Designing a nanobody against POP5

The target is ribonuclease P/MRP protein subunit POP5 from Hanseniaspora.

Target sequence: MVRLKNRYILFEILYPPTGETLSENIILQHRHQKNNEKLNITSKMIVYELKKMIRIYLGDQGLAKANIMLQMKYFNSTTSMGILKCSFDFYKIVILGLSMIQQLSTGGDNGSFIKGMFINVLKLSATIKKVEEFGIERNKKLIKRINFAQRKNNNLNIDFESVDKSIIIQIF

Starting nanobody, numbered sequentially rather than by an antibody scheme: EVQLVESGGGVVQPGGSLRLSCVASRIIDDERFIAWYRQTPGNQRDWLATILDDDEIIYADSVKGRFTVSRDNAKNTVYLQMNSLRPEDTALYYCRDLLRNYWGQGTLVTVSS

A model of the two together, with the target as the first chain:
């Protein structure tokens, strides 16, 4: 009996900076609201677009390969960070697909999109514990930078300080 | 630390050709996933092509048949050969290491009479 090997991909969603200063842009690039309702980004939207990009450029065979063991293990819309599980043999296809994402369908029948973003791969590991540890440390540093930038940019009404630190630090 | 440096940009007439280079600052022996993007002012970066570490190459439909990617492992370099250039190909061109999220600084391509 052959044991299938896997990979874990830690990623984040980034938006184009539109501010005038570096501190504004740190906030704006990470402006995932404290609830899903403002942007309404879900793990299903990400997986749908990922599979769509893979199918368009790699066909049904590429999609079938990428789909082996493919699972969103974690996604937090507040931090816009997620962890994808995929097979060791085909994780490169998944990373390629993530690199092609430039919009997300908002779902339903209306056909609207969230545009102007890209997926940034932060860490790849054979164990989920390593990507969790990396994500927690990154989130601690990011929250400090956002809080400092928020104090300098009082006119930016982005509520990152109400985010529960235990939720952000504990990705699971 | 690995840096990526693009070069080979310049001014060329419509129908012309250019070859861009993407050089890594040191040899990366495993898993070199290099993608090319381009960006025009006010727009997001558009993916163009990716070369995998087994030399399989995937092209965006917008450039398939006109652009070709190749790699010279001895020089740690990935190339983008651009043929039949059009004015709409005018952009800042970037390479990116997809696995380590390294970007180059970009090289400007201008296609105009």
């Amino acid at each position: 009996m052959v044991r299938l090997k896997n990979r874990y991909i830690l990623f984040e969603i980034l938006y184009p900076p539109t501010g005038e200063t570096l501190s504004e842009n740190i906030i704006l690039q990470h402006r995932h609201q404290k609830n899903n309702e403002k942007l309404n980004i879900t793990s299903k939207m990400i997986v749908y677009e990922l599979k769509k990009m893979i199918r368009i450029y790699l066909g049904d065979q590429g999609l079938a390969k990428a789909n082996i063991m493919l699972q969103m293990k974690y996604f937090n819309s507040t931090t816009s960070m997620g962890i994808l599980k995929c097979s060791f043999d085909f994780y490169k296809i998944v990373i390629l697909g993530l690199s092609m994402i430039q919009q997300l369908s908002t779902g339903g029948d209306n056909g609207s999109f969230i545009k102007g973003m890209f997926i940034n791969v932060l860490k790849l590991s054979a164990t989920i514990k390593k990507v969790e540890e990396f994500g927690i440390e990154r989130n601690k540093k990011l929250i400090k930078r956002i809080n400092f930038a928020q104090r300098k940019n009082n006119n930016l009404n982005i509520d990152f300080e109400s985010v529960d630190k235990s939720i952000i630090i504990q990705i699971f | 630390e690995v840096q990526l440096v693009e070069s080979g940009g310049g001014v060329v007439q419509p129908g012309g050709s250019l070859r861009l280079s993407c050089v890594a600052s040191r040899i990366i022996d495993d898993e070199r996933f290099i993608a090319w993007y381009r960006q025009t002012p006010g727009n997001q970066r558009d993916w163009l092509a990716t070369i995998l570490d087994d030399d399989e190459i995937i092209y965006a439909d917008s450039v398939k048949g006109r652009f070709t990617v190749s790699r010279d492992n001895a020089k740690n370099t990935v190339y983008l050969q651009m043929n039949s250039l059009r004015p709409e190909d005018t952009a800042l061109y970037y390479c990116r290491d997809l696995l380590r999220n390294y970007w180059g600084q970009g090289t400007l391509v201008t296609v105009s009479s």

All structures and effects on binding described here are computational predictions, not measurements.

What does Y59I/L99K do to the starting baseline, where Y59 in the binder's CDR2 grazes target Y57 and L99 in CDR3 rests against target I95? It is predicted to weaken binding. The variant cannot be placed reliably, though lysine's charge plausibly suits the nonpolar I95 poorly.

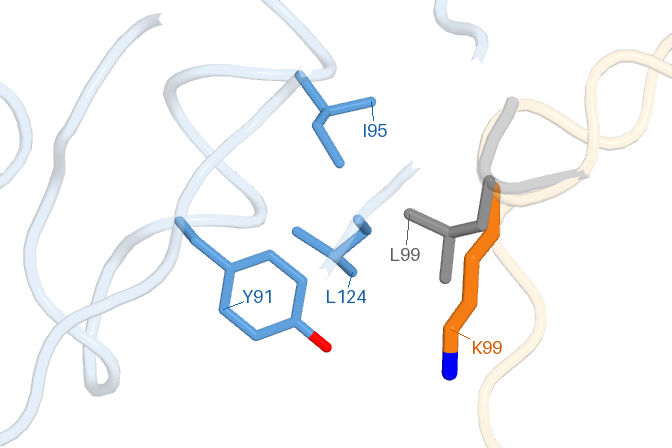
L99K overlaid on the baseline pose, with the old side chain gray, the new one orange and target Y91, I95 and L124 blue. Dashes in these pictures mark polar contacts in a single prediction; the discussion ignores those that don't recur across predictions.

Binder E31 in CDR1 hydrogen-bonds to target Y91, and R96 in CDR3 to the backbone of target I119. How does E31W/R96N fare? The prediction is weaker binding. No dependable pose emerges, so loss of these bonds is only a possible explanation.

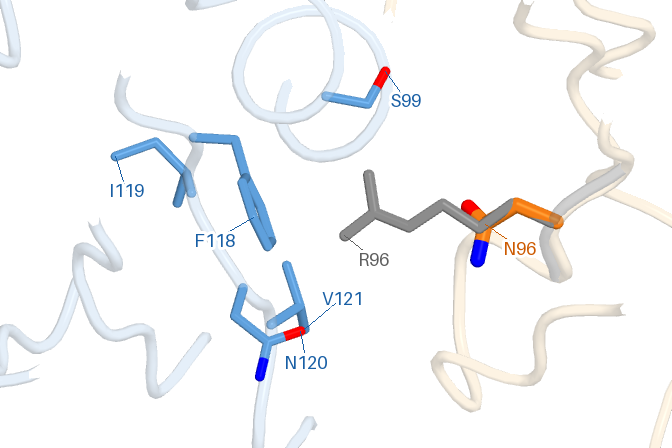
R96N overlaid on the baseline pose, near target F118, I119 and N120.

What follows from Y59E/L98F, which alters the light touch on target Y57 and a CDR3 leucine lying against target S99? Binding is again predicted to weaken. The new contacts are uncertain, and the added charge cannot be separated from the added bulk.

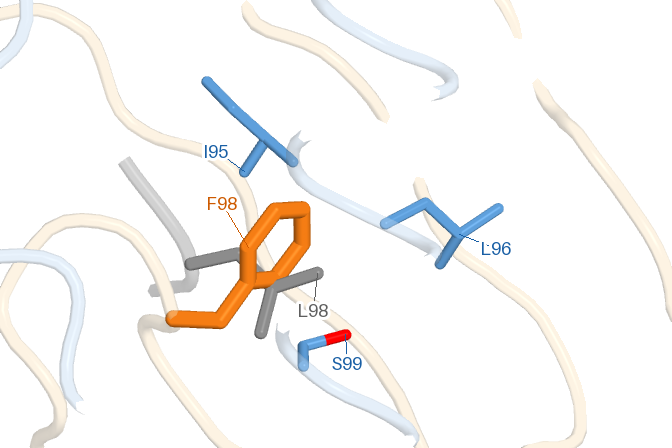
L98F beside target I95, L96 and S99.

Binder D53 in CDR2 forms a salt bridge with target K92, while L99 meets target I95. What is the effect of D53N/L99V? The pair is predicted to weaken binding. The pose is unresolved, but asparagine lacks the charge for that bridge, and valine may fall short of I95.

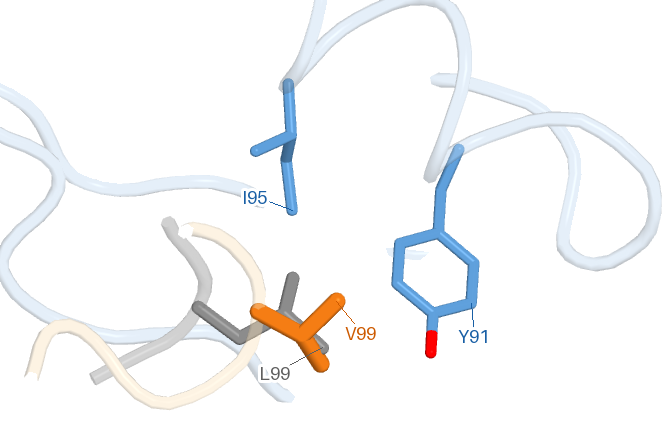
L99V beside target Y91 and I95.

What happens with E31V/N101R, which replaces the hydrogen-bond partners of target Y91 and, in CDR3, of target N120? Predicted binding weakens sharply, with no trustworthy pose. Valine's side chain cannot hydrogen-bond, and arginine may be too long to stand in for asparagine.

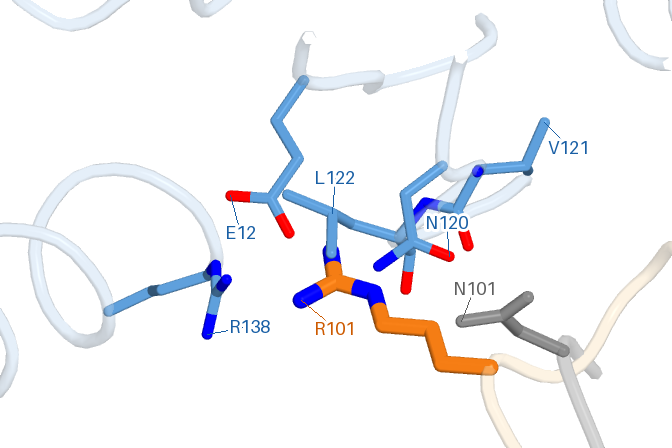
N101R overlaid on the baseline pose, near target E12, N120 and R138.

Binder F33 in CDR1 lies against target K92 and I95, and R96 bonds to the target backbone. What does F33D/R96A do? It is predicted to weaken binding greatly. Although the variant has no reliable placement, shrinking both side chains probably strips away useful contact surface.

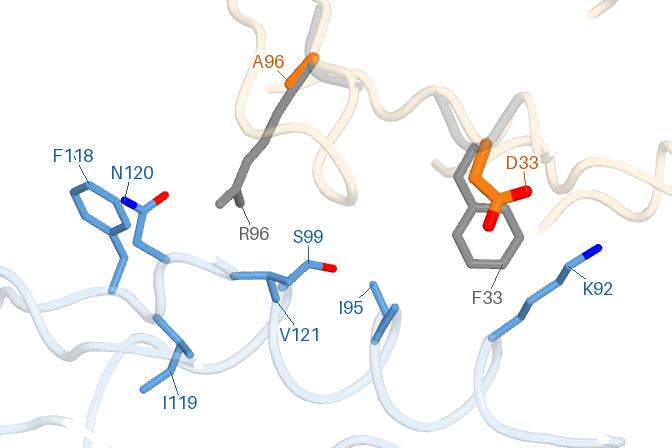
F33D/R96A overlaid on the baseline pose, near target K92, I95, F118 and I119.

In CDR2, E56 has no steady partner, while I58 sits against target L58 and L96. How does E56M/I58V compare? It is predicted to strengthen binding greatly and becomes the baseline. M56 brushes target L58, and V58 settles against target Y57 and L96. Hydrogen bonds appear from the binder's W47 backbone to target Q102 and from T50 to target S99. Removing a charge and trimming a side chain may seat the loop better on this nonpolar patch, though neither substitution is tested alone.

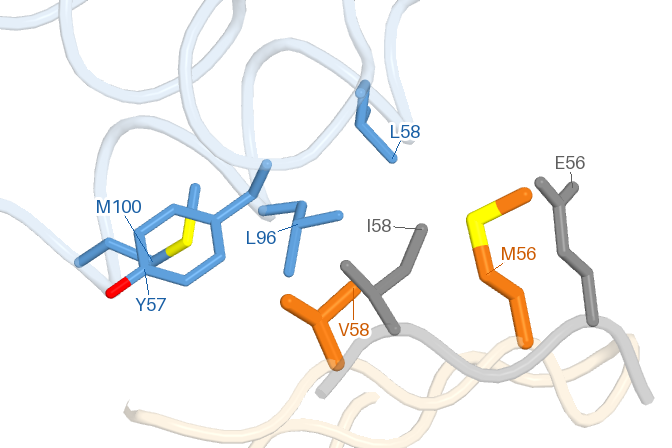
E56M/I58V beside target Y57, L58, L96 and M100.

What about L52Y/Y59W, enlarging CDR2 residues that lean on target K92 and skim target Y57, respectively? Binding is predicted to weaken substantially. Y52 still meets K92, but W59 has no stable contact. Despite gains that include a salt bridge from binder D54 to K92, the recently formed W47 and T50 hydrogen bonds vanish, suggesting that the bulk shifts the binder.

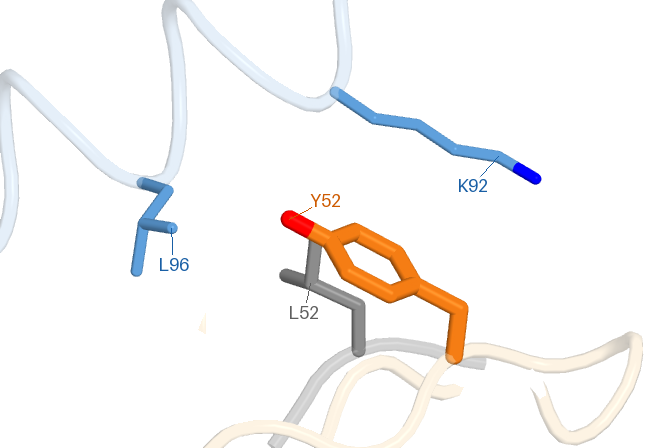
L52Y beside target K92 and L96.

Binder F33 now covers target Y91, K92 and I95, and D53 pairs with that lysine. What comes of F33E/D53Y? The computed result is much weaker binding, without a credible pose. A likely reason is that nonpolar packing and an established salt bridge are given up together.

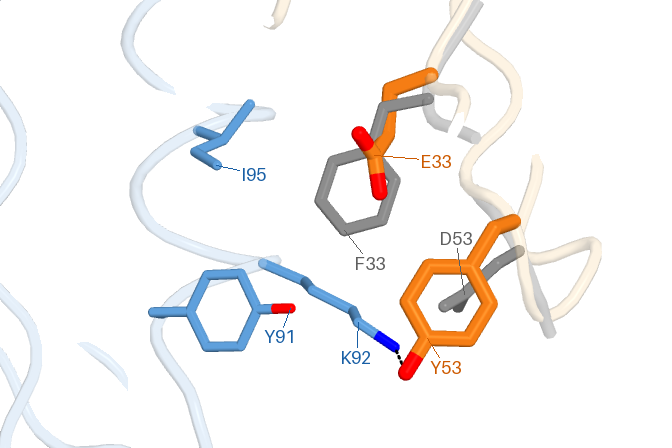
F33E/D53Y beside target Y91, K92 and I95.

With V58 against target Y57 and L96, and L99 against target I95, what does V58W/L99V bring? It is predicted to weaken binding. W58 contacts target L58 and L96, while V99 only grazes target V121, L122 and L124. Losing the packing on Y57 and I95 may outweigh these replacements.

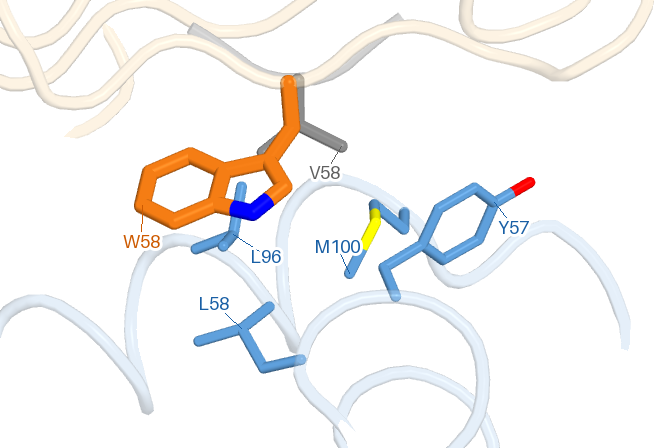
V58W beside target Y57, L58, L96 and M100.

Binder T50 in CDR2 touches target L96 and hydrogen-bonds to target S99, and L99 still meets target I95. How does T50K/L99W turn out? Predicted binding is far weaker. The variant's position is uncertain, but both larger side chains could crowd this target helix.

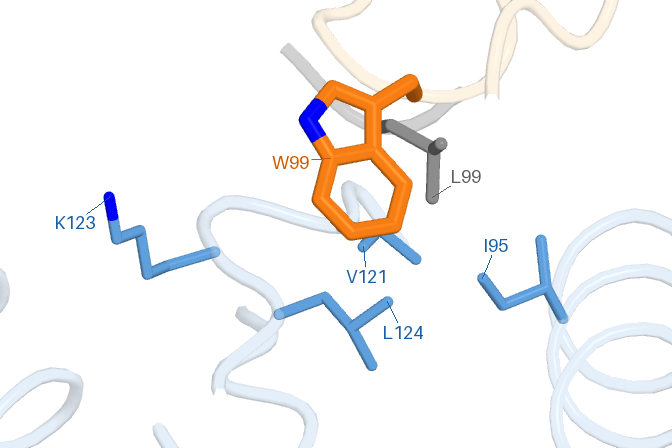
L99W beside target I95, V121, K123 and L124.

What does E31D/F33M do, given E31's hydrogen bond to target Y91 and F33's packing across target Y91, K92 and I95? It is predicted to strengthen binding, and both substitutions join the baseline. D31 keeps the hydrogen bond and adds a salt bridge to K92, while M33 lies against target K92 and L96. Framework Q44 gains contacts with target L14, Y15 and F118, although the bonds from T50 to target S99 and R96 to target I119 disappear. The shorter acid and flexible methionine may together fit better around the lysine.

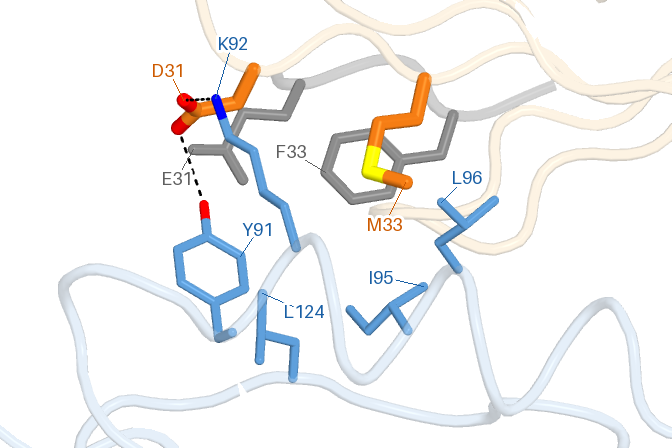
E31D/F33M beside target Y91, K92, I95 and L96.

Binder T50 rests on target L96, and N101 now bonds to the backbone of target V121. What is expected of T50V/N101D? This trial is predicted to weaken binding. V50 retains its contact, and D101 hydrogen-bonds to target N120 but sits near target E12. Repulsion between those acids may contribute, as may the loss of M33's packing on target L96.

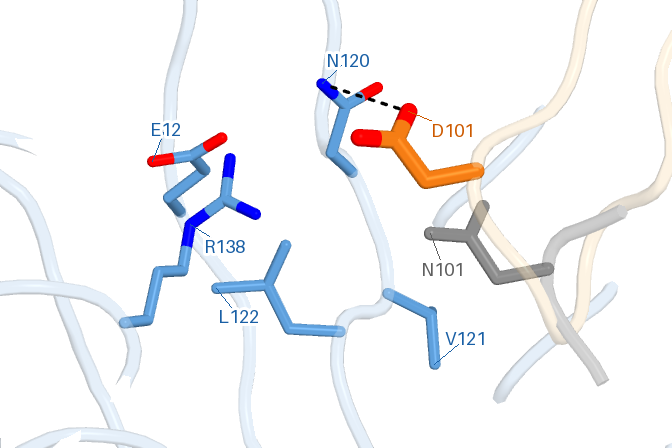
N101D beside target E12, N120 and V121.

In CDR1, R32 has no steady contact, while R96 in CDR3 now hydrogen-bonds to target N120 and the V121 backbone. What results from R32Y/R96W? Binding is predicted to strengthen, and the pair is carried forward. Y32 also lacks a steady partner, whereas W96 packs against target F118. That aromatic contact may outweigh the lost arginine bonds and some lost framework contacts at Y37 and Q44, but an indirect contribution from Y32 remains possible.

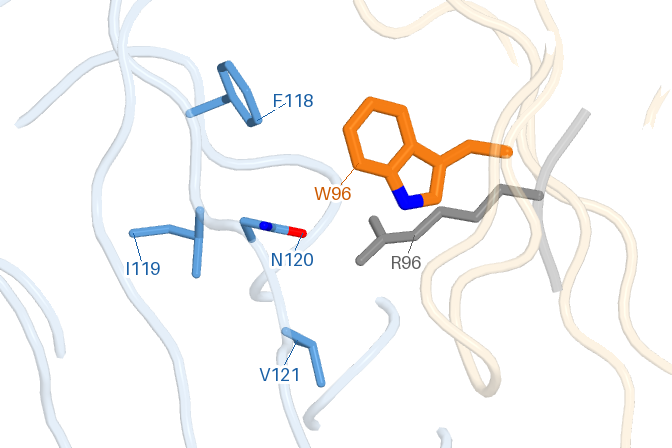
R96W beside target F118, I119, N120 and V121.

How does T50L/D53E fare, changing the binder's contact with target L96 and its CDR2 salt bridge to target K92? It is predicted to weaken binding. L50 reaches target L96 and M100, and E53 keeps the bridge, so the local contacts do not explain the result. Elsewhere, the backbone bond to target Q102 moves from binder W47 to R45.

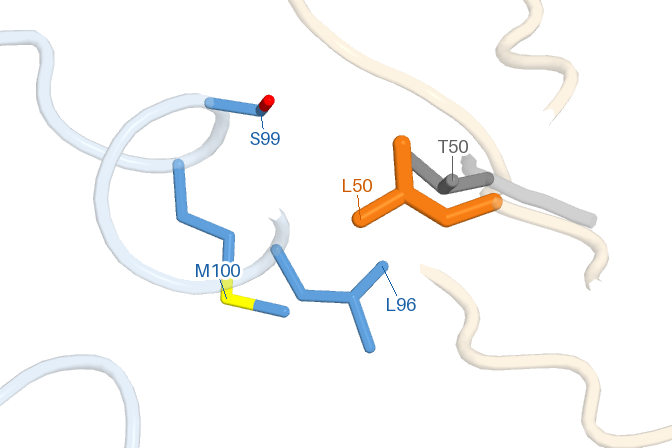
T50L beside target L96, S99 and M100.

Binder L52 lies along target K92, and W96 against target F118. What does L52E/W96F do? Modelled binding weakens markedly. E52 only skims target K92 and L96, and F96 merely brushes target N120. Binder Y37 and W103 take up contact with F118, but W47 loses its backbone bond. Looser packing at both substituted sites probably matters more than an extra acid near the lysine.

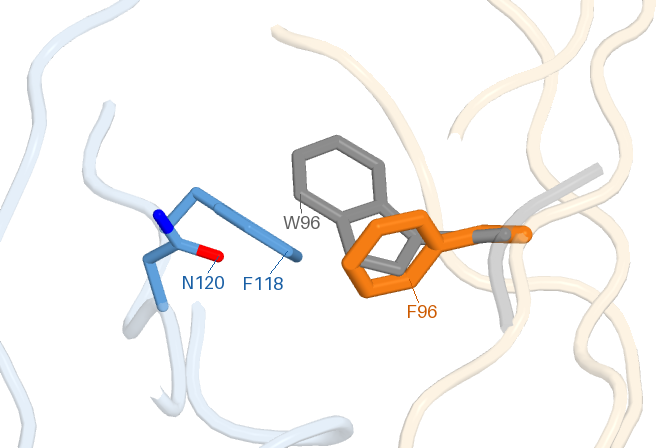
W96F beside target F118 and N120.

And D31I/W96F, replacing a salt-bridge partner of target K92 along with the tryptophan on target F118? This too is predicted to weaken binding greatly. I31 touches K92 without pairing charges, F96 again just grazes target N120, and W47's bond is lost. The recurring pattern suggests that phenylalanine cannot replace tryptophan here, although W96F is never tested alone.

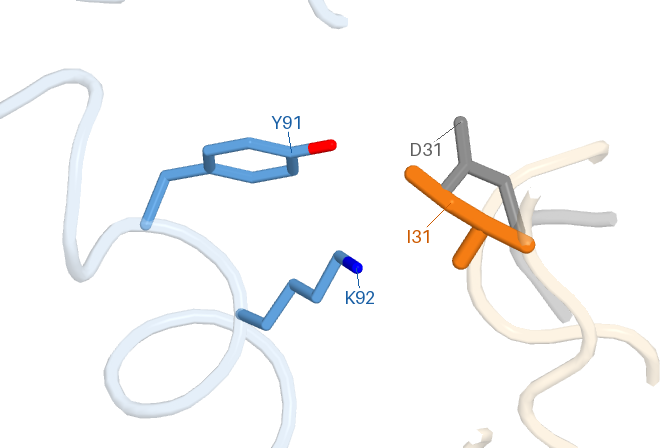
D31I beside target Y91 and K92.

What follows from D31G/V58T, where D31 pairs with target K92 and V58 sits against target Y57? The prediction is weaker binding. G31 makes no lasting contact, while T58 stays on Y57. The missing salt bridge is a plausible cause, and threonine's polarity may add to it.

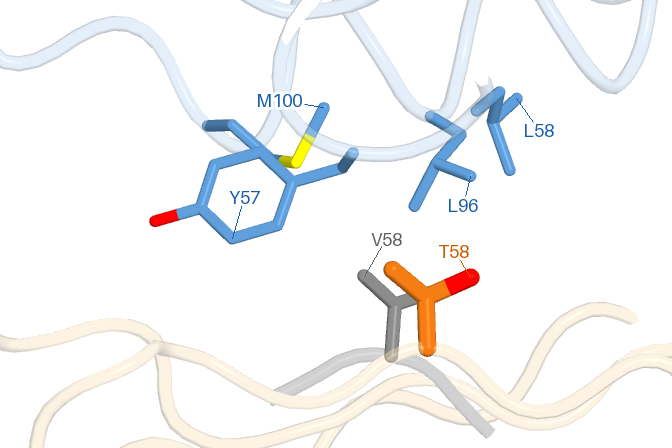
V58T beside target Y57, L58, L96 and M100.

The best design overall carries E31D/R32Y/F33M/E56M/I58V/R96W. Its interface is modelled with confidence, and it is predicted to bind far more strongly than the starting nanobody.

Final sequence: EVQLVESGGGVVQPGGSLRLSCVASRIIDDDYMIAWYRQTPGNQRDWLATILDDDMIVYADSVKGRFTVSRDNAKNTVYLQMNSLRPEDTALYYCWDLLRNYWGQGTLVTVSS

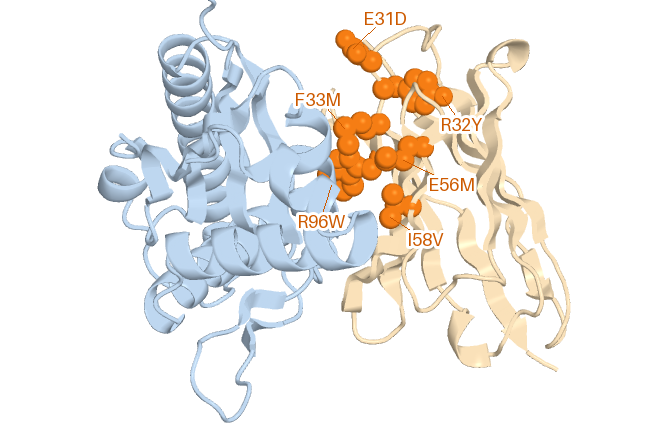
The final complex, with the target pale blue, the binder pale orange and the substituted side chains as orange spheres.

The predictions favor a binder that surrounds target K92 with short acids at positions 31 and 53 and nonpolar side chains at 33 and 52, here methionine and leucine. They favor methionine at 56 and a compact valine at 58 against target L58 and Y57, a small threonine at 50 against target L96, and tryptophan at 96 against target F118. Binder Y37 and L98 hold target S99, while framework W47 covers target Y57 and M100 and bonds through its backbone to target Q102.

Because the substitutions come in pairs, advice on any single position is an inference. With that limit, the predictions disfavor removing the acid at binder position 31 or 53, placing an acid at 33, 52 or 101, adding bulk at 50, 52 or 58, replacing L99, and shrinking W96.